The starting design is an 81-residue minibinder that lays its first helix against a mostly helical surface of the flagellar protein FliS from Peptococcaceae, with its second helix touching one edge of the site. Every structure and binding effect described here is a computational prediction, not a measurement.

Target sequence: MNTATPERLLVMLYDGLLRFMNEAGLALKDRQLEQAHRALIRAQEIVLELRSTLKMEVAPELADSLRSLYTFFYEKLIEANRTKTLEPLTEITGMVTELRNSFQQAEQQVLAAKEGRECV

Starting binder sequence: MSVLSAEGIIANALLRVLLYLIKKGEPELAKALYKKIKKHLSPEEIVEKIREIAKDQGESDEDIEKYIKKLKKVMEKVEKE

Predicted starting complex, target first:
Amino acid sequence: MNTATPERLLVMLYDGLLRFMNEAGLALKDRQLEQAHRALIRAQEIVLELRSTLKMEVAPELADSLRSLYTFFYEKLIEANRTKTLEPLTEITGMVTELRNSFQQAEQQVLAAKEGRECV
Amino acid sequence: MSVLSAEGIIANALLRVLLYLIKKGEPELAKALYKKIKKHLSPEEIVEKIREIAKDQGESDEDIEKYIKKLKKVMEKVEKE
Repeated sequence: MNTATPERLLVMLYDGLLRFMNEAGLALKDRQLEQAHRALIRAQEIVLELRSTLKMEVAPELADSLRSLYTFFYEKLIEANRTKTLEPLTEITGMVTELRNSFQQAEQQVLAAKEGRECV
Repeated sequence: MSVLSAEGIIANALLRVLLYLIKKGEPELAKALYKKIKKHLSPEEIVEKIREIAKDQGESDEDIEKYIKKLKKVMEKVEKE
């Protein structure tokens, strides 16, 4: 596979983000603070990657809104790591999940549109 | 023939988050997000798309109308500001 759709790349990043957030949450519950730190750093890096991939030229105000959400997620991941608490993680997990699901749906709709010629 | 655009994909993503915030009872975050979305979508389009999203999520018609009422309260507050 030489290229991936933008939606596929985003879903892969979101899945990684959610995985590290879950690892961090489990580590915080078990008071494995070094494991929590490492997972939260990885999660923060993914949020910065998501933010850096935004292209503002197509829908600047909507893209700016999404960039603001990524900044909010980044700040909450820093807070969770600074305070070693679960609340900042649980606050943003649902929002991250909804974004992930939206981009997954978009990927599936793009794929269905391409294959619709084959189905009827 | 309609094809998904980057604009439409981002709008749907933001509207999913908006609905989530309404369901969770986060009116201040919902208000902040709505202010950004309203610059690009009309209130009627936002309500229609939120209704479709909630239906796709398996929400009952009763719950969907509850969420729409909460969304309209957020919209009303933004209009008054």

The binder's first helix runs past target residues Leu62, Leu66 and Leu69 on one side and Met95, Leu99 and Phe103 on the other. Mutations are always in the binder, and the residues they touch belong to the target. Each variant is compared with its parent, the best design so far.

Ala13 lies against target Phe103, and its backbone hydrogen-bonds to Ser102. What does Ala13→Asp do? The variant is predicted to bind more weakly. Aspartate keeps those contacts, reaches Leu99 and adds a hydrogen bond to Ser102, but burying a charge among hydrophobic side chains probably costs more than these repay.

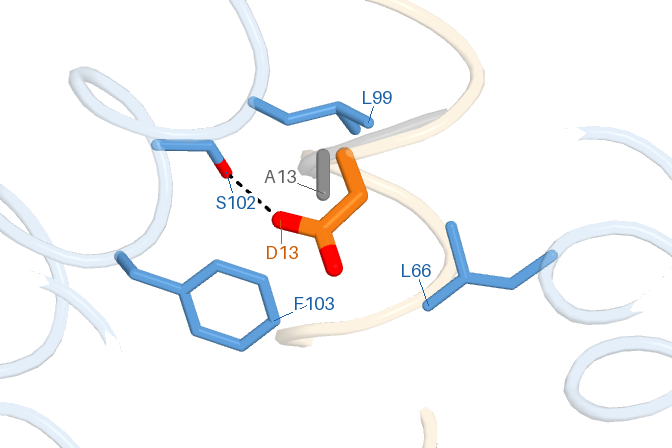
Ala13→Asp, with the old side chain gray, the new one orange, and target Leu66, Leu99, Ser102 and Phe103 blue. Only one of the repeated predictions is pictured each time, with dashes for its possible hydrogen bonds; only those that persist from model to model count as bonds in the text.

How does Val17→Ala fare, given that the valine nestles among target Leu69, Met95 and Leu99? Predicted affinity decreases sharply. Alanine only grazes these residues, so it likely leaves a gap in the hydrophobic center of the interface.

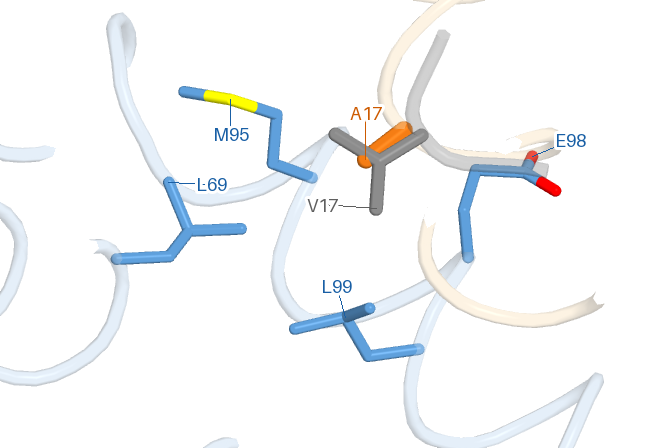
Val17→Ala beside target Leu69, Met95, Glu98 and Leu99.

Tyr20 covers target Gly94, Met95 and Glu98. What follows from Tyr20→Trp? The mutation is expected to reduce affinity. Tryptophan meets the same residues, so the contacts do not explain the loss; its larger ring may fit less comfortably.

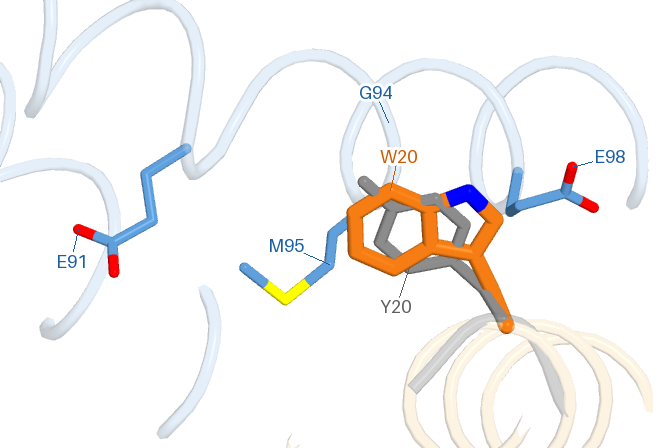
Tyr20→Trp with target Glu91, Gly94, Met95 and Glu98.

What about Leu4→Gly, in a loop where the leucine rests on target Gln109 and Val110? It is predicted to be tolerated, with no clear change, and the parent is kept. Glycine makes no lasting contact, which suggests that this peripheral packing contributes little.

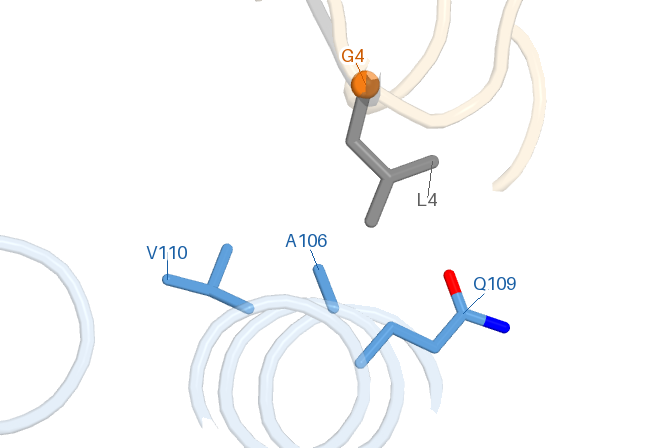
Leu4→Gly near target Ala106, Gln109 and Val110.

Arg16 forms a salt bridge with target Glu98 and touches Asn101 and Ser102. What happens when it changes along with that loop leucine, in Leu4→Ala/Arg16→Glu? The pair is predicted to be damaging. Ala4 loses the loop contacts, while Glu16 touches Ser102 and brings its negative charge close to Glu98. Repulsion is a plausible cause, though neither mutation is tested alone.

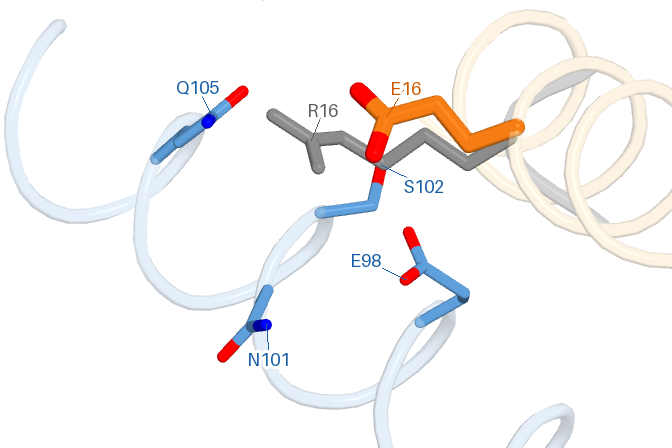
Arg16→Glu with target Glu98, Asn101, Ser102 and Gln105.

How does Ala13→Met affect the position facing target Ser102 and Phe103? The variant is predicted to bind far more weakly. Methionine touches Leu66 and Leu99 as well, but probably crowds the helices apart. Together with the aspartate result, this suggests room for only a small side chain.

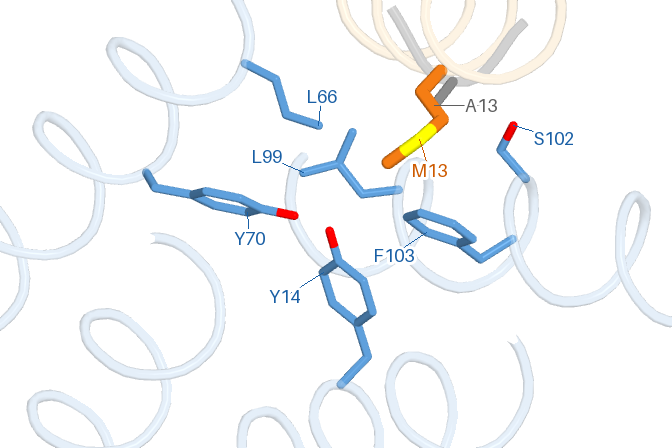
Ala13→Met among target Leu66, Leu99, Ser102 and Phe103.

Leu4 meets target Gln109 and Val110, and Leu21 leans on target Met95. What comes of Leu4→Val/Leu21→Glu? Predicted affinity decreases. Val4 retains only Gln109, and Glu21 stays against Met95. A carboxylate may be a poor partner for methionine, but the effects of the two mutations are not separated.

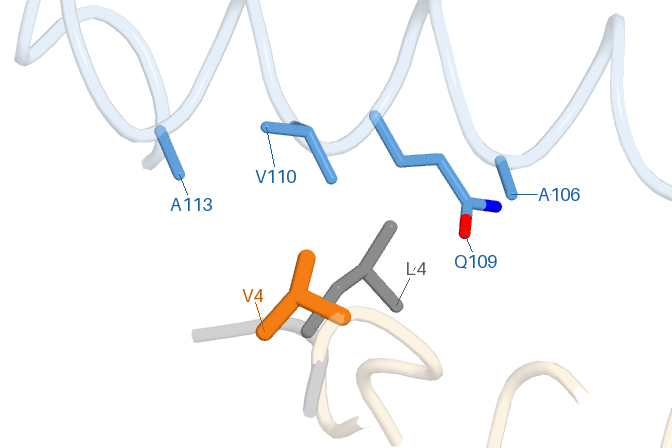
Leu4→Val near target Ala106, Gln109, Val110 and Ala113.

Ile9 sits against target Phe103 and Ala106. What is the effect of Ile9→Trp? It is expected to reduce affinity. Tryptophan keeps both partners and reaches target Leu10, while binder Ala6 gains Val58 and binder Leu4 loses Gln109. The bulky ring may shift this end of the binder out of a better fit.

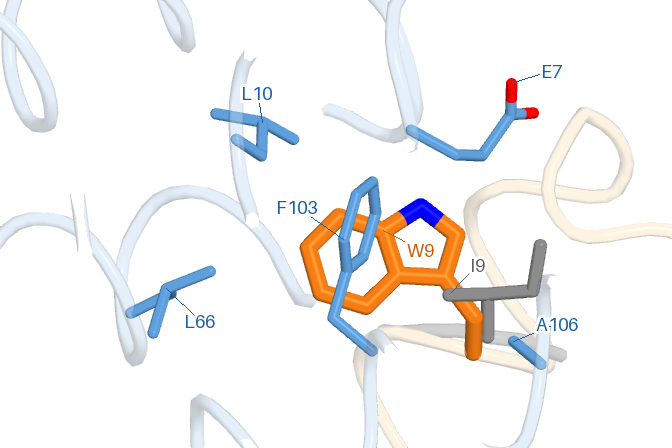
Ile9→Trp with target Leu10, Phe103 and Ala106.

What does Leu14→Phe do where the leucine contacts target Ser65 and Leu66? It is predicted to be severely damaging. Phenylalanine keeps both and adds Leu62, so no lost contact accounts for the result. Its rigid ring may not fit a space that accommodates leucine.

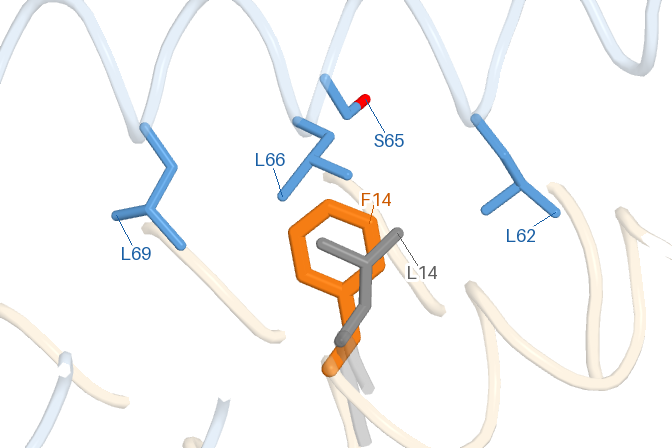
Leu14→Phe beside target Leu62, Ser65, Leu66 and Leu69.

Arg16→Asn replaces the arginine that pairs with target Glu98 and lies along Asn101 and Ser102. How does it compare? Predicted affinity is about unchanged, and the parent stays. Asparagine touches only Ser102, and the hydrogen bonds from binder Asn12 and Ala13 to that serine disappear. The salt bridge seems dispensable, perhaps because water competes for its charges.

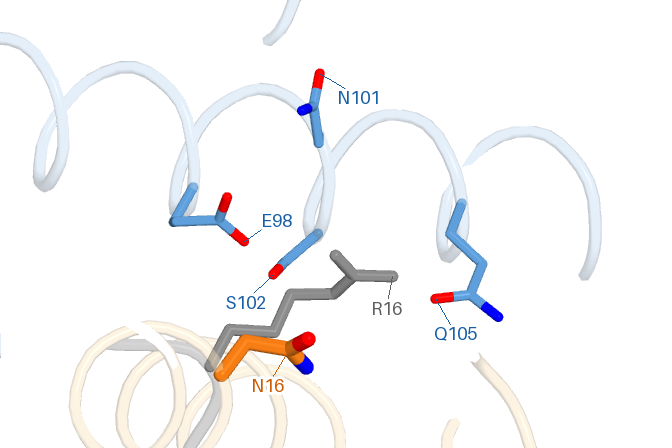
Arg16→Asn with target Glu98, Asn101, Ser102 and Gln105.

Lys24, late in the first helix, only brushes target Thr90 and Glu91. What happens with Lys24→Pro? The variant is predicted to bind more weakly. Proline makes no persistent contact and, lacking a backbone amide hydrogen, may distort the end of the helix.

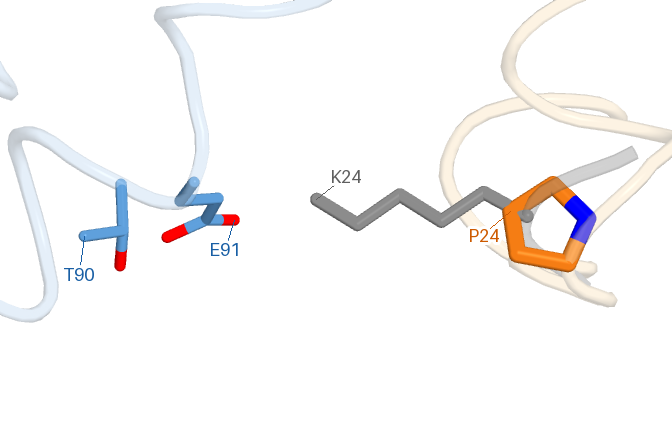
Lys24→Pro near target Thr90 and Glu91.

How does Tyr20→Leu fare on the patch formed by target Gly94, Met95 and Glu98? Predicted affinity decreases. Leucine has the same neighbors, but a branched side chain may cover the shallow surface at the glycine less well than a flat ring.

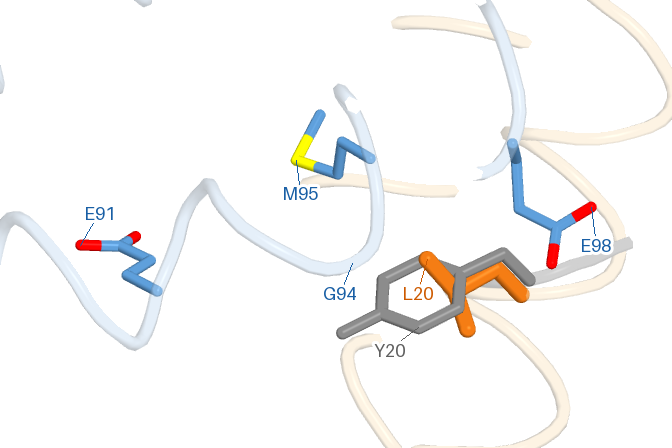
Tyr20→Leu with target Glu91, Gly94, Met95 and Glu98.

On the second helix, Lys36 lies across target Ser65 and Ser68. What does Lys36→Ile bring? It is expected to reduce affinity greatly. Isoleucine still touches both serines, but its side chain cannot hydrogen-bond or complement the nearby target Asp64, which probably makes it unsuitable for this polar edge.

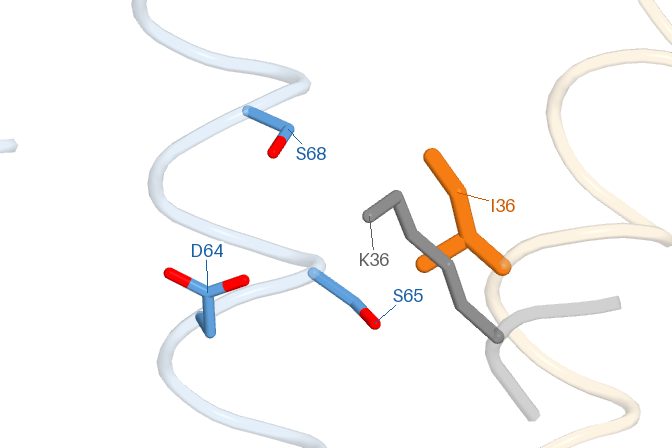
Lys36→Ile beside target Asp64, Ser65 and Ser68.

Tyr20 and Leu21 share target Met95, and the tyrosine also covers Gly94 and Glu98. What results from Tyr20→Ser/Leu21→Val? This variant is predicted to bind much more weakly. Ser20 scarcely reaches Gly94 and Glu98, while Val21 remains on Met95. Lost packing is the likely cause, though each mutation's share is unknown.

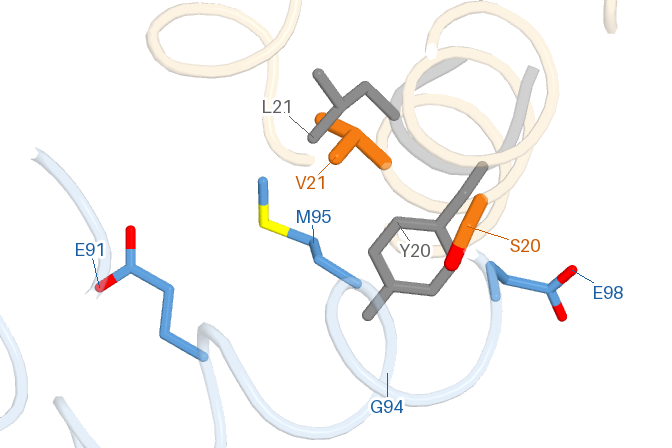
Tyr20→Ser/Leu21→Val with target Glu91, Gly94, Met95 and Glu98.

Leu29, on the second helix, has no regular partner on the target. What does Leu29→Arg do? The variant is predicted to bind more tightly and becomes the parent. Arginine lies against target Glu91 and forms a salt bridge with it, apparently using its length and charge to extend the interface.

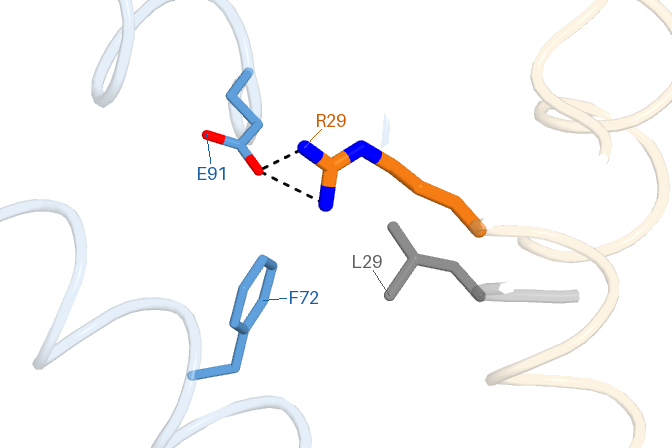
Leu29→Arg near target Phe72 and Glu91.

Asn12 hydrogen-bonds to target Ser102, whereas Lys35 makes no sustained contact. How does Asn12→Thr/Lys35→Arg fare? The pair is predicted to be advantageous, and both mutations are carried forward. Thr12 just skims Ser102, Arg35 stays off the target, and binder Arg29 now also rests on target Phe72. A subtle repositioning may help, but the contacts offer no clear explanation, and neither mutation can be credited alone.

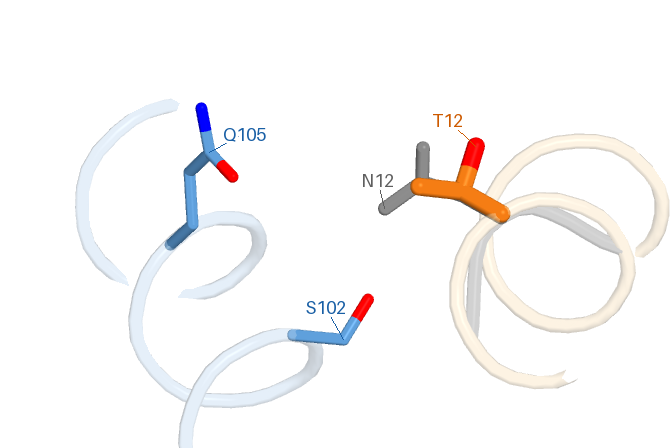
Asn12→Thr beside target Ser102 and Gln105.

In this parent, what does Tyr20→Met do at target Gly94, Met95 and Glu98? It is predicted to be damaging. Like tryptophan and leucine, methionine keeps the same partners, which suggests that tyrosine's particular shape or hydroxyl group matters beyond simple hydrophobic contact.

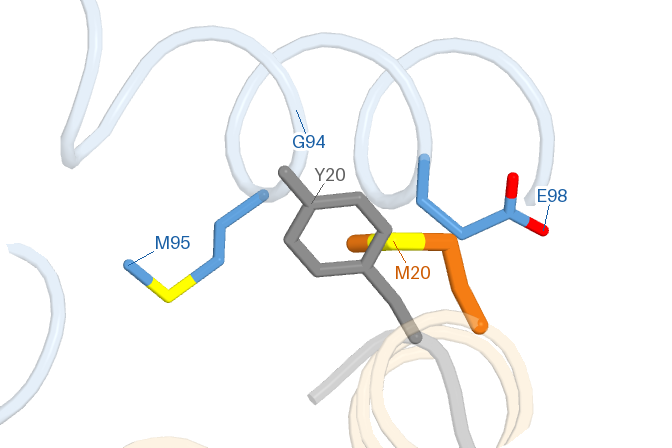
Tyr20→Met with target Gly94, Met95 and Glu98.

His40 touches target Glu61 and Leu62 in the parent and hydrogen-bonds to the glutamate. What follows from His40→Ala? It is expected to enhance affinity and is kept. Alanine retains only Leu62, while binder Val17 regains its contact with target Leu69. The smaller side chain may let the binder settle more snugly, outweighing the lost hydrogen bond.

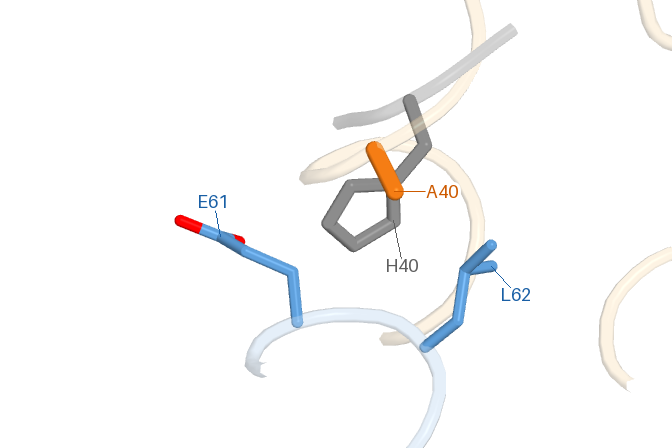
His40→Ala beside target Glu61 and Leu62.

The best design carries Asn12→Thr/Leu29→Arg/Lys35→Arg/His40→Ala. It is predicted to bind far more tightly than the starting design, and its interface is modelled with confidence.

Final binder sequence: MSVLSAEGIIATALLRVLLYLIKKGEPERAKALYRKIKKALSPEEIVEKIREIAKDQGESDEDIEKYIKKLKKVMEKVEKE

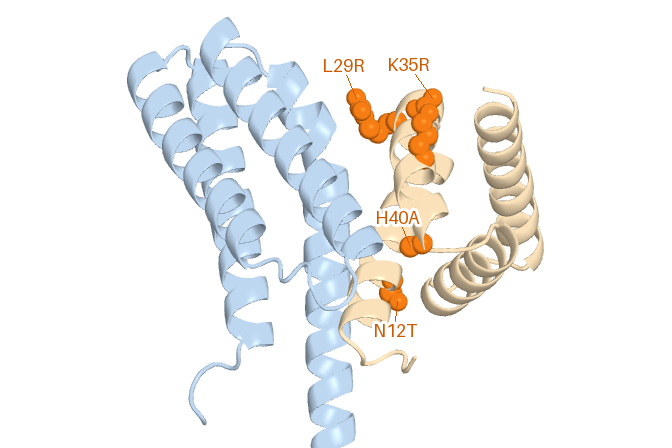
The final complex, with the target pale blue, the binder pale orange and the side chains that differ from the start as orange spheres.

Against FliS, the predictions favor a closely fitted hydrophobic face on the binder's first helix: small Ala13 opposite target Ser102 and Phe103, aliphatic Ile9, Leu14 and Val17 around it, and Tyr20 over target Gly94 and Met95. On the second helix, they favor long, positive side chains at positions 29 and 36, which in the final model form salt bridges with target Glu91 and Asp64, and a small residue at position 40. Binder Leu4 and Arg16 appear less critical, and Thr12 and Arg35 are supported only as a pair.

The predictions argue against extra bulk at binder positions 9, 13 and 14, shrinking Val17, replacing Tyr20, proline at 24 and a branched hydrophobic residue at 36. They also disfavor negative charge at 13, and possibly at 16 and 21. On this surface, a side chain's size and polarity appear to matter more than how many residues it touches.